The binder covered a broad surface of its target, an HPt domain-containing protein from bacteria: an extended N-terminal segment, the long loop after it, and the faces of neighbouring helices.

Target sequence: MTDHTDYTHYIEDNTEFITPPNIIKSKVGHGGIPEERLRKCQEFIESNTIDFKPYAEEHLNNINGILKLSQGTKSDDSKKEYLEEISQNIMQLKASGSMFGFHAVTQIADTVLNFVERATTVNDDLYKIIESHNACLTLVLSQNIKGNNVKKINVLTNELYDAIDRYENKYTDHE

The starting design was a 75-residue minibinder: MKKLSKKQRKYIKEAIYNGHDFFLKILIKNLPNLKDVDIDIQIIYDFDTGIATFIATFKDKIKDETKNITMTIKL

Computed backbone of the complex, before any changes:
């Protein structure tokens, strides 16, 4: 919600230090640090009690809408731009899954994101893989499957991973 | 150490910015109307682990004391 152009970045070795532009100043008074409220805030952050489903559904809906736009155009340049927009939404799902304790979401999104970045042809087979990604995540969320255990959805995830393998065998340059 | 593409760097940066907005919402909701306390936020991203750490440092301007709240995400 702040202007992201004012963030400062500093990289040393394998670490990036990022300073947001905003310093929150308090009002004058006899407040001090409310240690009990800080402790409760920390516990809230660690508990993962915030509902991830509305946030995740926003990105899944974006992906579905972009798929329809991509299927409705014949321009290869437009299809590649739409694929980049899809990748941005998959990255948000990957990043936020771990934040809310849905590590299966992060794992599935990471696998598909890496695949999408390797893909050179935007076609119906690619669309089916992205649709399968969304189906897997929808199931994980609807069944509240937290952690890394994808055993409950193995049939759907196996179908997704098999489809990725078939795509790479069919369209990847083997030279 | 893994090599990161320009696209991967862009996606990581966007996720960090969204994480910062989320972290701010938590802080404002749970800690409204602080008095005589300065709040500074620092974000640290480790390229080897993929872990982003969001650190809010609360400094008591009168007693010269500090406390931290942290949130981590793996990208």
């Amino acid at each position: 919600m702040t202007d992201h152009t004012d963030y400062t970045h500093y990289i040393e070795d394998n670490t990036e230090f990022i300073t947001p532009p905003n310093i929150i100043k308090s009002k004058v008074g006899h407040g001090g640090i409310p240690e009990e409220r800080l402790r409760k805030c920390q516990e809230f952050i660690e508990s993962n009690t915030i509902d991830f489903k509305p946030y995740a559904e926003e990105h899944l809906n974006n992906i579905n809408g972009i798929l329809k736009l991509s299927q409705g155009t014949k321009s290869d340049d437009s299809k590649k731009e739409y694929l980049e927009e899809i990748s941005q939404n998959i990255m948000q799902l990957k990043a936020s899954g771990s934040m809310f304790g849905f590590h299966a979401v992060t794992q599935i999104a990471d696998t598909v994101l890496n695949f999408v970045e390797r893909a050179t042809t935007v076609n119906d087979d690619l669309y089916k893989i992205i649709e399968s990604h969304n189906a897997c995540l929808t199931l994980v969320l609807s069944q509240n499957i937290k952690g890394n255990n994808v055993k409950k959805i193995n049939v759907l995830t196996n179908e997704l991973y098999d489809a990725i393998d078939r795509y790479e065998n069919k369209y990847t340059d083997h030279e | 150490m893994k090599k990161l593409s320009k696209k991967q760097r862009k996606y990581i940066k966007e996720a960090i910015y969204n994480g910062h907005d989320f972290f701010l919402k938590i802080l404002i909701k749970n800690l409204p109307n602080l008095k005589d306390v300065d709040i500074d936020i620092q974000i640290i991203y480790d390229f080897d682990t993929g872990i982003a750490t969001f650190i809010a440092t609360f400094k008591d301007k009168i007693k010269d004391e500090t406390k931290n709240i942290t949130m981590t995400i793996k990208l």

The binder's first strand paired with the target backbone at E16 and I18. Its helix lay against both the target's N-terminal segment and the helical face bearing E84, Q88 and M91, while its later strands covered target L38, C41 and M99. All structures and binding effects described here were computed, not measured.

## Mutant 1

K13->R, in the binder helix, left predicted affinity essentially unchanged. Lysine had only grazed target H9, whereas arginine rested against it and formed a salt bridge with target E16. These added contacts brought no evident benefit, and the starting design remained the running best.

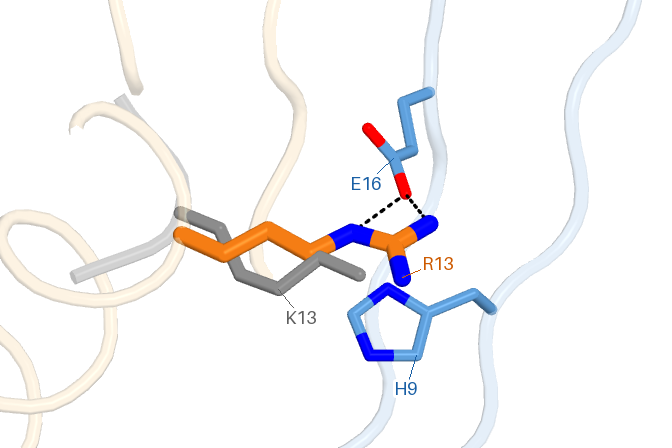
K13->R beside target H9 and E16, with the old side chain gray, the new one orange and target residues blue. The close-ups each come from a single predicted structure, whose polar contacts are dashed; a bond that most other predictions lack is treated as absent in the text.

## Mutant 2

F58->W, in the second strand, was predicted to be tolerated but was not adopted. The larger ring kept the contact with target L38 and also reached target I33. Contacts shifted nearby, with binder L31 exchanging target L38 for I33, so gains and losses may have cancelled.

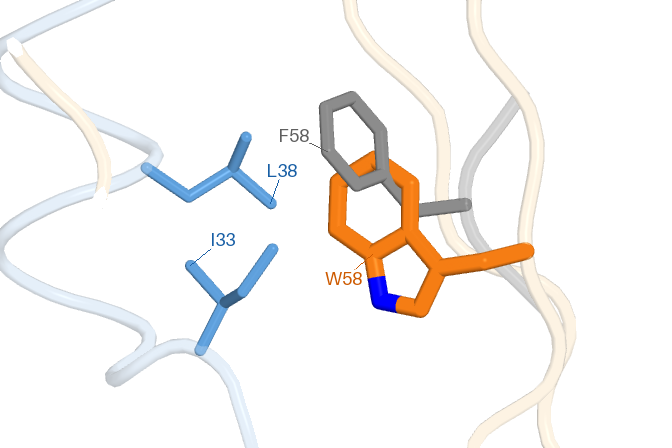
F58->W with target I33 and L38.

## Mutant 3

K10->Y + I12->K + Y45->F made no appreciable difference to predicted affinity. In the helix, Y10 gained a hydrogen bond to target Q88 and K12 a salt bridge to target E16. In the first strand, F45 preserved the backbone pairing with E16. Binder Y17, however, lost its hold on target H9. None of the changes was kept.

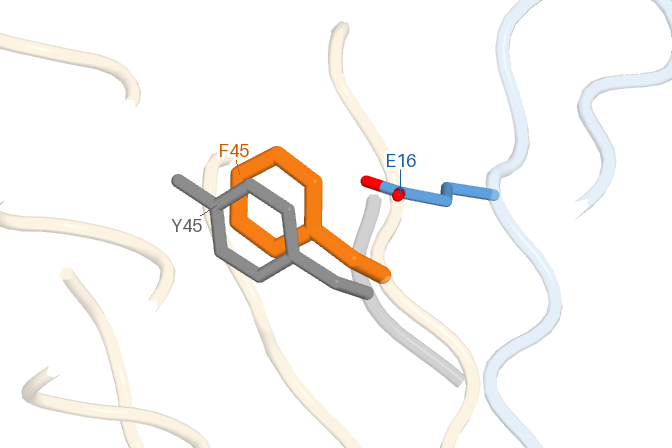
Y45->F with target E16.

## Mutant 4

With Y11->R in the helix, predicted affinity increased greatly. Tyrosine had lain against target S87, Q88 and M91. Arginine retained all three contacts and added salt bridges to target E84 and E117, while binder Q8 gained a hydrogen bond to E117. A long side chain with a positive tip probably suited this site because it could cover the methionine and still reach both carboxylates. This mutant became the running best.

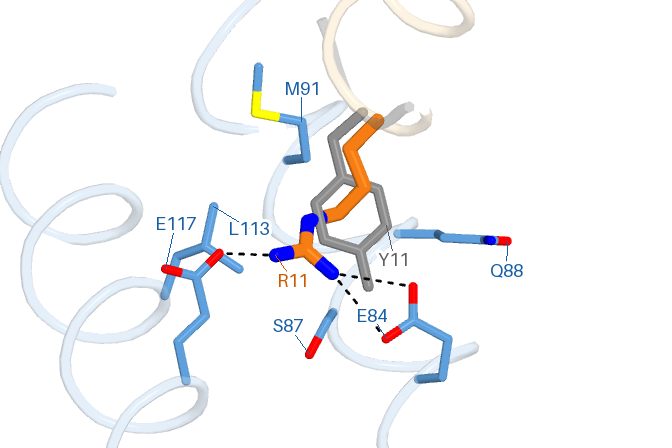
Y11->R among target E84, S87, Q88, M91, L113 and E117.

## Mutant 5

The combination R11->Y + I44->K + Y45->H was predicted to be damaging and was discarded. The restored tyrosine touched target L113 but gave up both salt bridges. In the first strand, K44 still lay against target F17, and H45 still paired with the backbone of target E16. Given the preceding mutant, losing arginine was the likeliest cause, although the strand changes may have contributed.

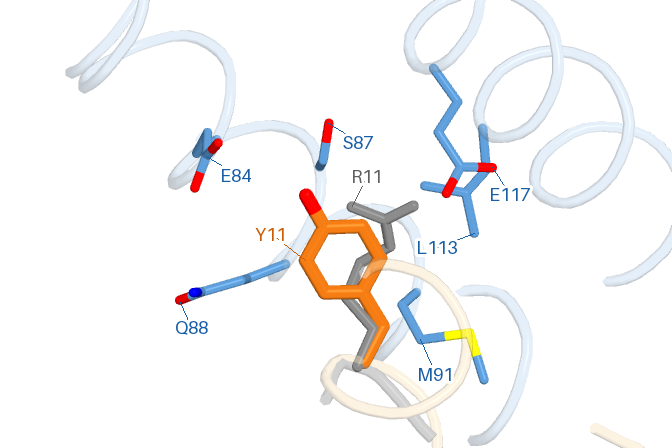
R11->Y among target E84, S87, Q88, M91, L113 and E117.

## Mutant 6

Predicted affinity held steady after L24->Q in the helix. Leucine had touched target I23 and I24, and glutamine kept only I23. The position therefore seemed not to require a strictly hydrophobic side chain, though leucine stayed in the running best.

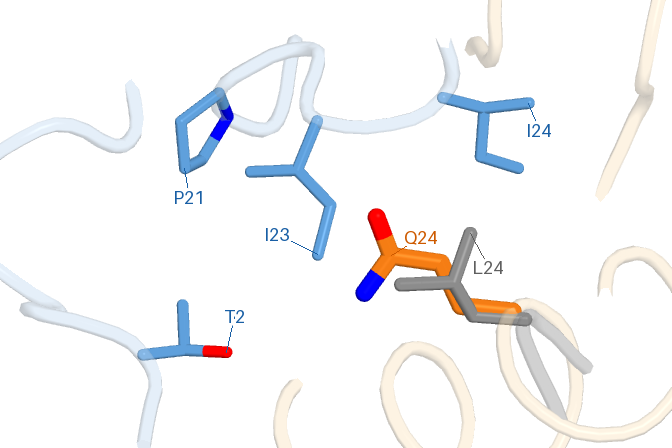
L24->Q near target T2, P21, I23 and I24.

## Mutant 7

D36->Y + I43->M + I69->V decreased predicted affinity and was set aside. The backbone hydrogen bond of binder loop position 36 moved from target K27 to G29. In the first strand, M43 kept the contacts with target I18 and P20 and added target Y7. In the third, the shorter V69 held target L38 but lost C41. Either the altered loop pairing or the thinner packing could have been responsible.

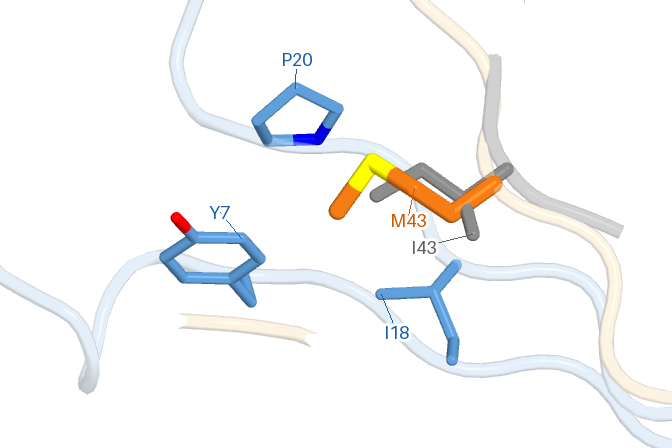
I43->M with target Y7, I18 and P20.

## Mutant 8

K74->M, in the third strand, was neutral for predicted affinity and was not retained. The backbone hydrogen bond to target S98 persisted, as expected of a bond that needs no particular side chain. Methionine also touched target T106, and binder I73 reached target A95, without apparent gain.

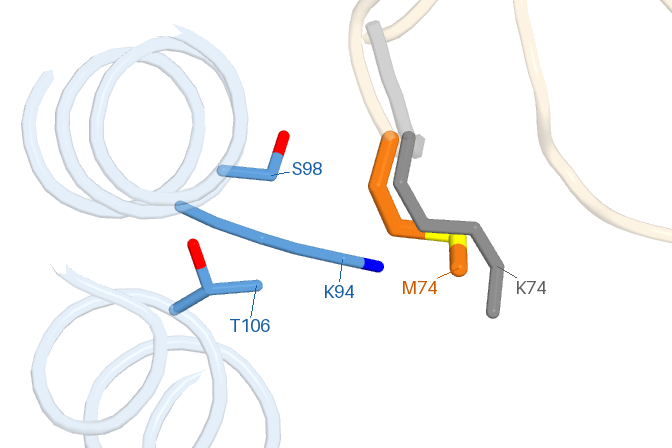
K74->M near target K94, S98 and T106.

## Mutant 9

The helix pair G19->S + H20->Y was predicted to be advantageous and became the running best. Glycine had made no steady contact, and serine merely brushed target A95. Histidine had hydrogen-bonded to target Y7 and lain against Y7 and P20. Tyrosine lost that bond but kept the packing, extended it to target P21 and hydrogen-bonded to the P21 backbone. The richer contacts pointed to tyrosine, although serine's share was not separated.

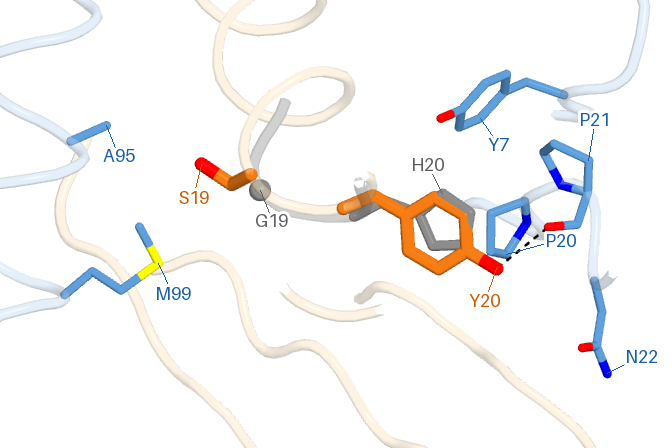
H20->Y and G19->S with target Y7, P20, P21, N22, A95 and M99.

## Mutant 10

Y20->F lowered predicted affinity, so tyrosine stayed. Phenylalanine still met target Y7 and P20 but lost both the contact and the hydrogen bond with P21. Binder L24, I28 and L34 also lost contacts along the same target loop. Since only a hydroxyl had been removed, that group probably helped to hold the loop against the binder.

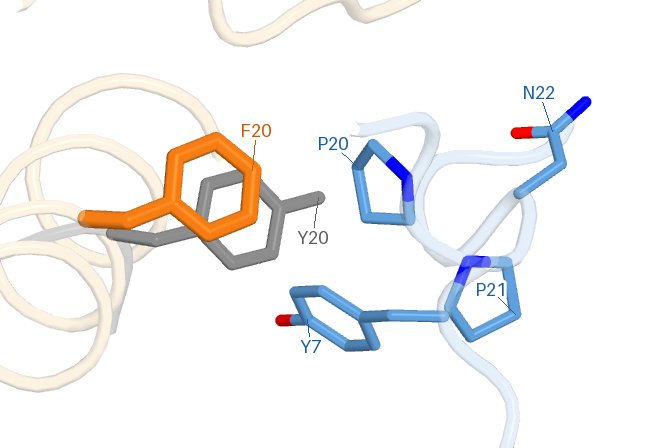
Y20->F with target Y7, P20, P21 and N22.

## Mutant 11

R9->L + K13->R + L24->Q, all in the helix, increased predicted affinity and gave a new running best. Position 9 surrendered its salt bridge to target E16, while R13 formed one and continued to touch target H9. This time Q24 kept both target I23 and I24 and hydrogen-bonded to the I23 backbone. K13->R and L24->Q had each been neutral in earlier designs, and R9->L was never tried alone, so the gain could not be assigned to one change.

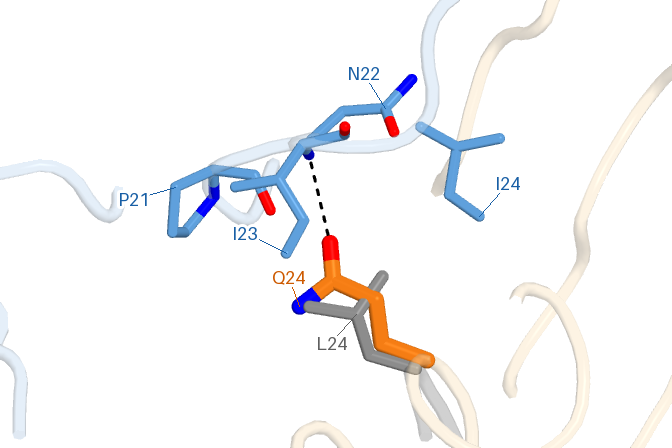
L24->Q with target P21, N22, I23 and I24.

## Mutant 12

A large decrease in predicted affinity followed K35->R + I43->A + I73->F, and the mutant was dropped. In the loop, R35 exchanged contacts with target K27 and H30 for V28. In the third strand, F73 added target A95 and S98 to the contact with M99. A43 kept its backbone pairing but no longer packed against target I18 and P20. A gap at this hydrophobic site was a plausible cause, though it was not tested separately.

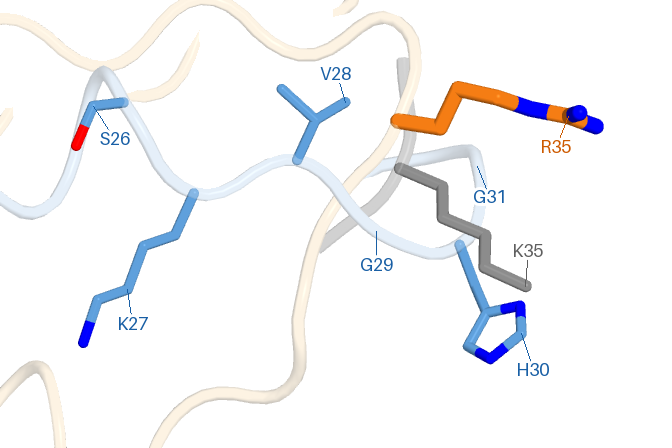
K35->R along target S26, K27, V28, G29, H30 and G31.

## Mutant 13

R13->K + L31->G was predicted to be damaging and was not carried forward. Lysine preserved the contact with target H9 and the salt bridge with target E16. In the binder loop, leucine had rested on target R37 and L38, whereas glycine scarcely reached R37 and C41. Lost packing and greater loop flexibility seemed the more probable explanation.

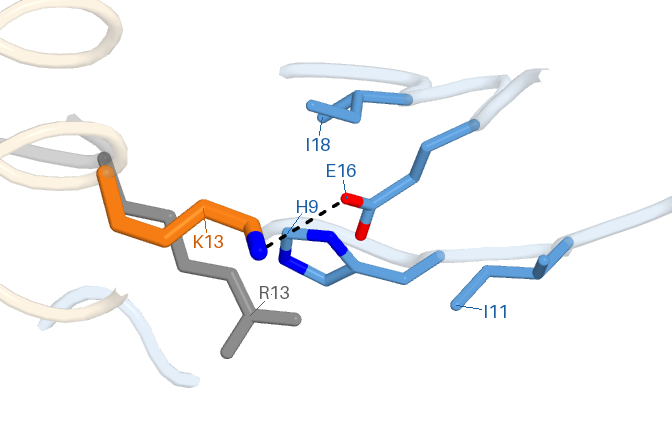
R13->K with target H9, I11, E16 and I18.

## Mutant 14

After I41->V in the first strand, predicted affinity decreased, and isoleucine was retained. Both residues touched target P20 and N22, so the contacts did not explain the result. Valine, one carbon smaller, may have filled the space less snugly.

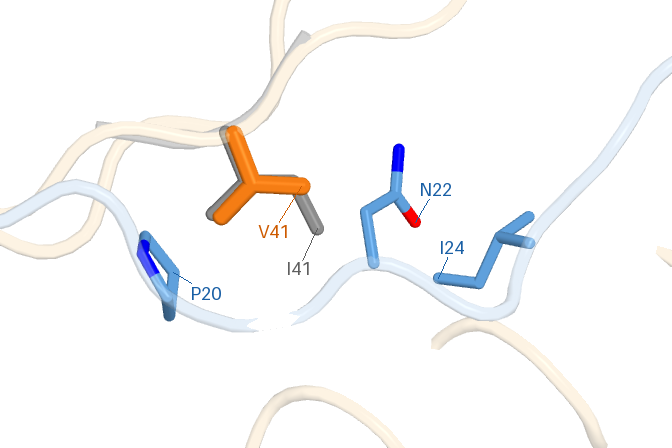
I41->V near target P20, N22 and I24.

## Mutant 15

E65->D, in the third strand, was predicted to be tolerated and left the running best in place. Aspartate touched target I33 but, like glutamate, put a negative charge near target E35. Shortening the side chain apparently left any repulsion unresolved.

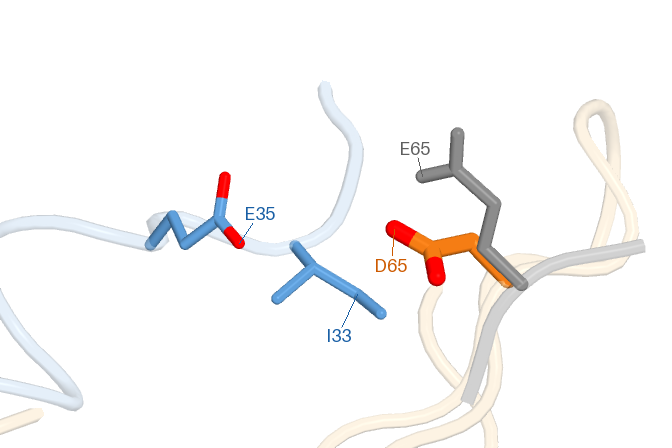
E65->D with target I33 and E35.

## The final design and the target's preferences

The best design overall was mutant 11, which carried R9->L + Y11->R + K13->R + G19->S + H20->Y + L24->Q. Its modelled interface was confident, and its predicted affinity was far above that of the starting design.

Final sequence: MKKLSKKQLKRIREAIYNSYDFFQKILIKNLPNLKDVDIDIQIIYDFDTGIATFIATFKDKIKDETKNITMTIKL

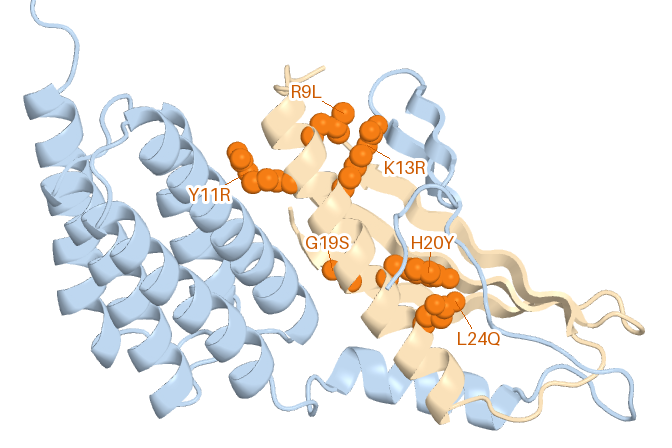
The final complex, with the target pale blue, the binder pale orange and side chains that differ from the start shown as orange spheres.

The predictions most clearly favored arginine at binder position 11, bridging target E84 and E117, and tyrosine at 20, with its hydroxyl reaching the backbone of target P21. They also favored isoleucine over valine at 41 and, less certainly, substantial hydrophobic side chains at 31, 43 and 69, against target L38, I18, P20 and C41. L9, R13 and Q24 were favored as a set. The first strand's backbone pairing with target E16 and I18 persisted, and binder F22, F47 and M71 supplied hydrophobic packing whose importance went untested.

Extra contacts at binder positions 58, 65 and 74 offered no predicted gain. The changes to avoid, on these predictions, were removing the charge at 11 or the hydroxyl at 20, and shrinking the hydrophobic side chains that lay against the target.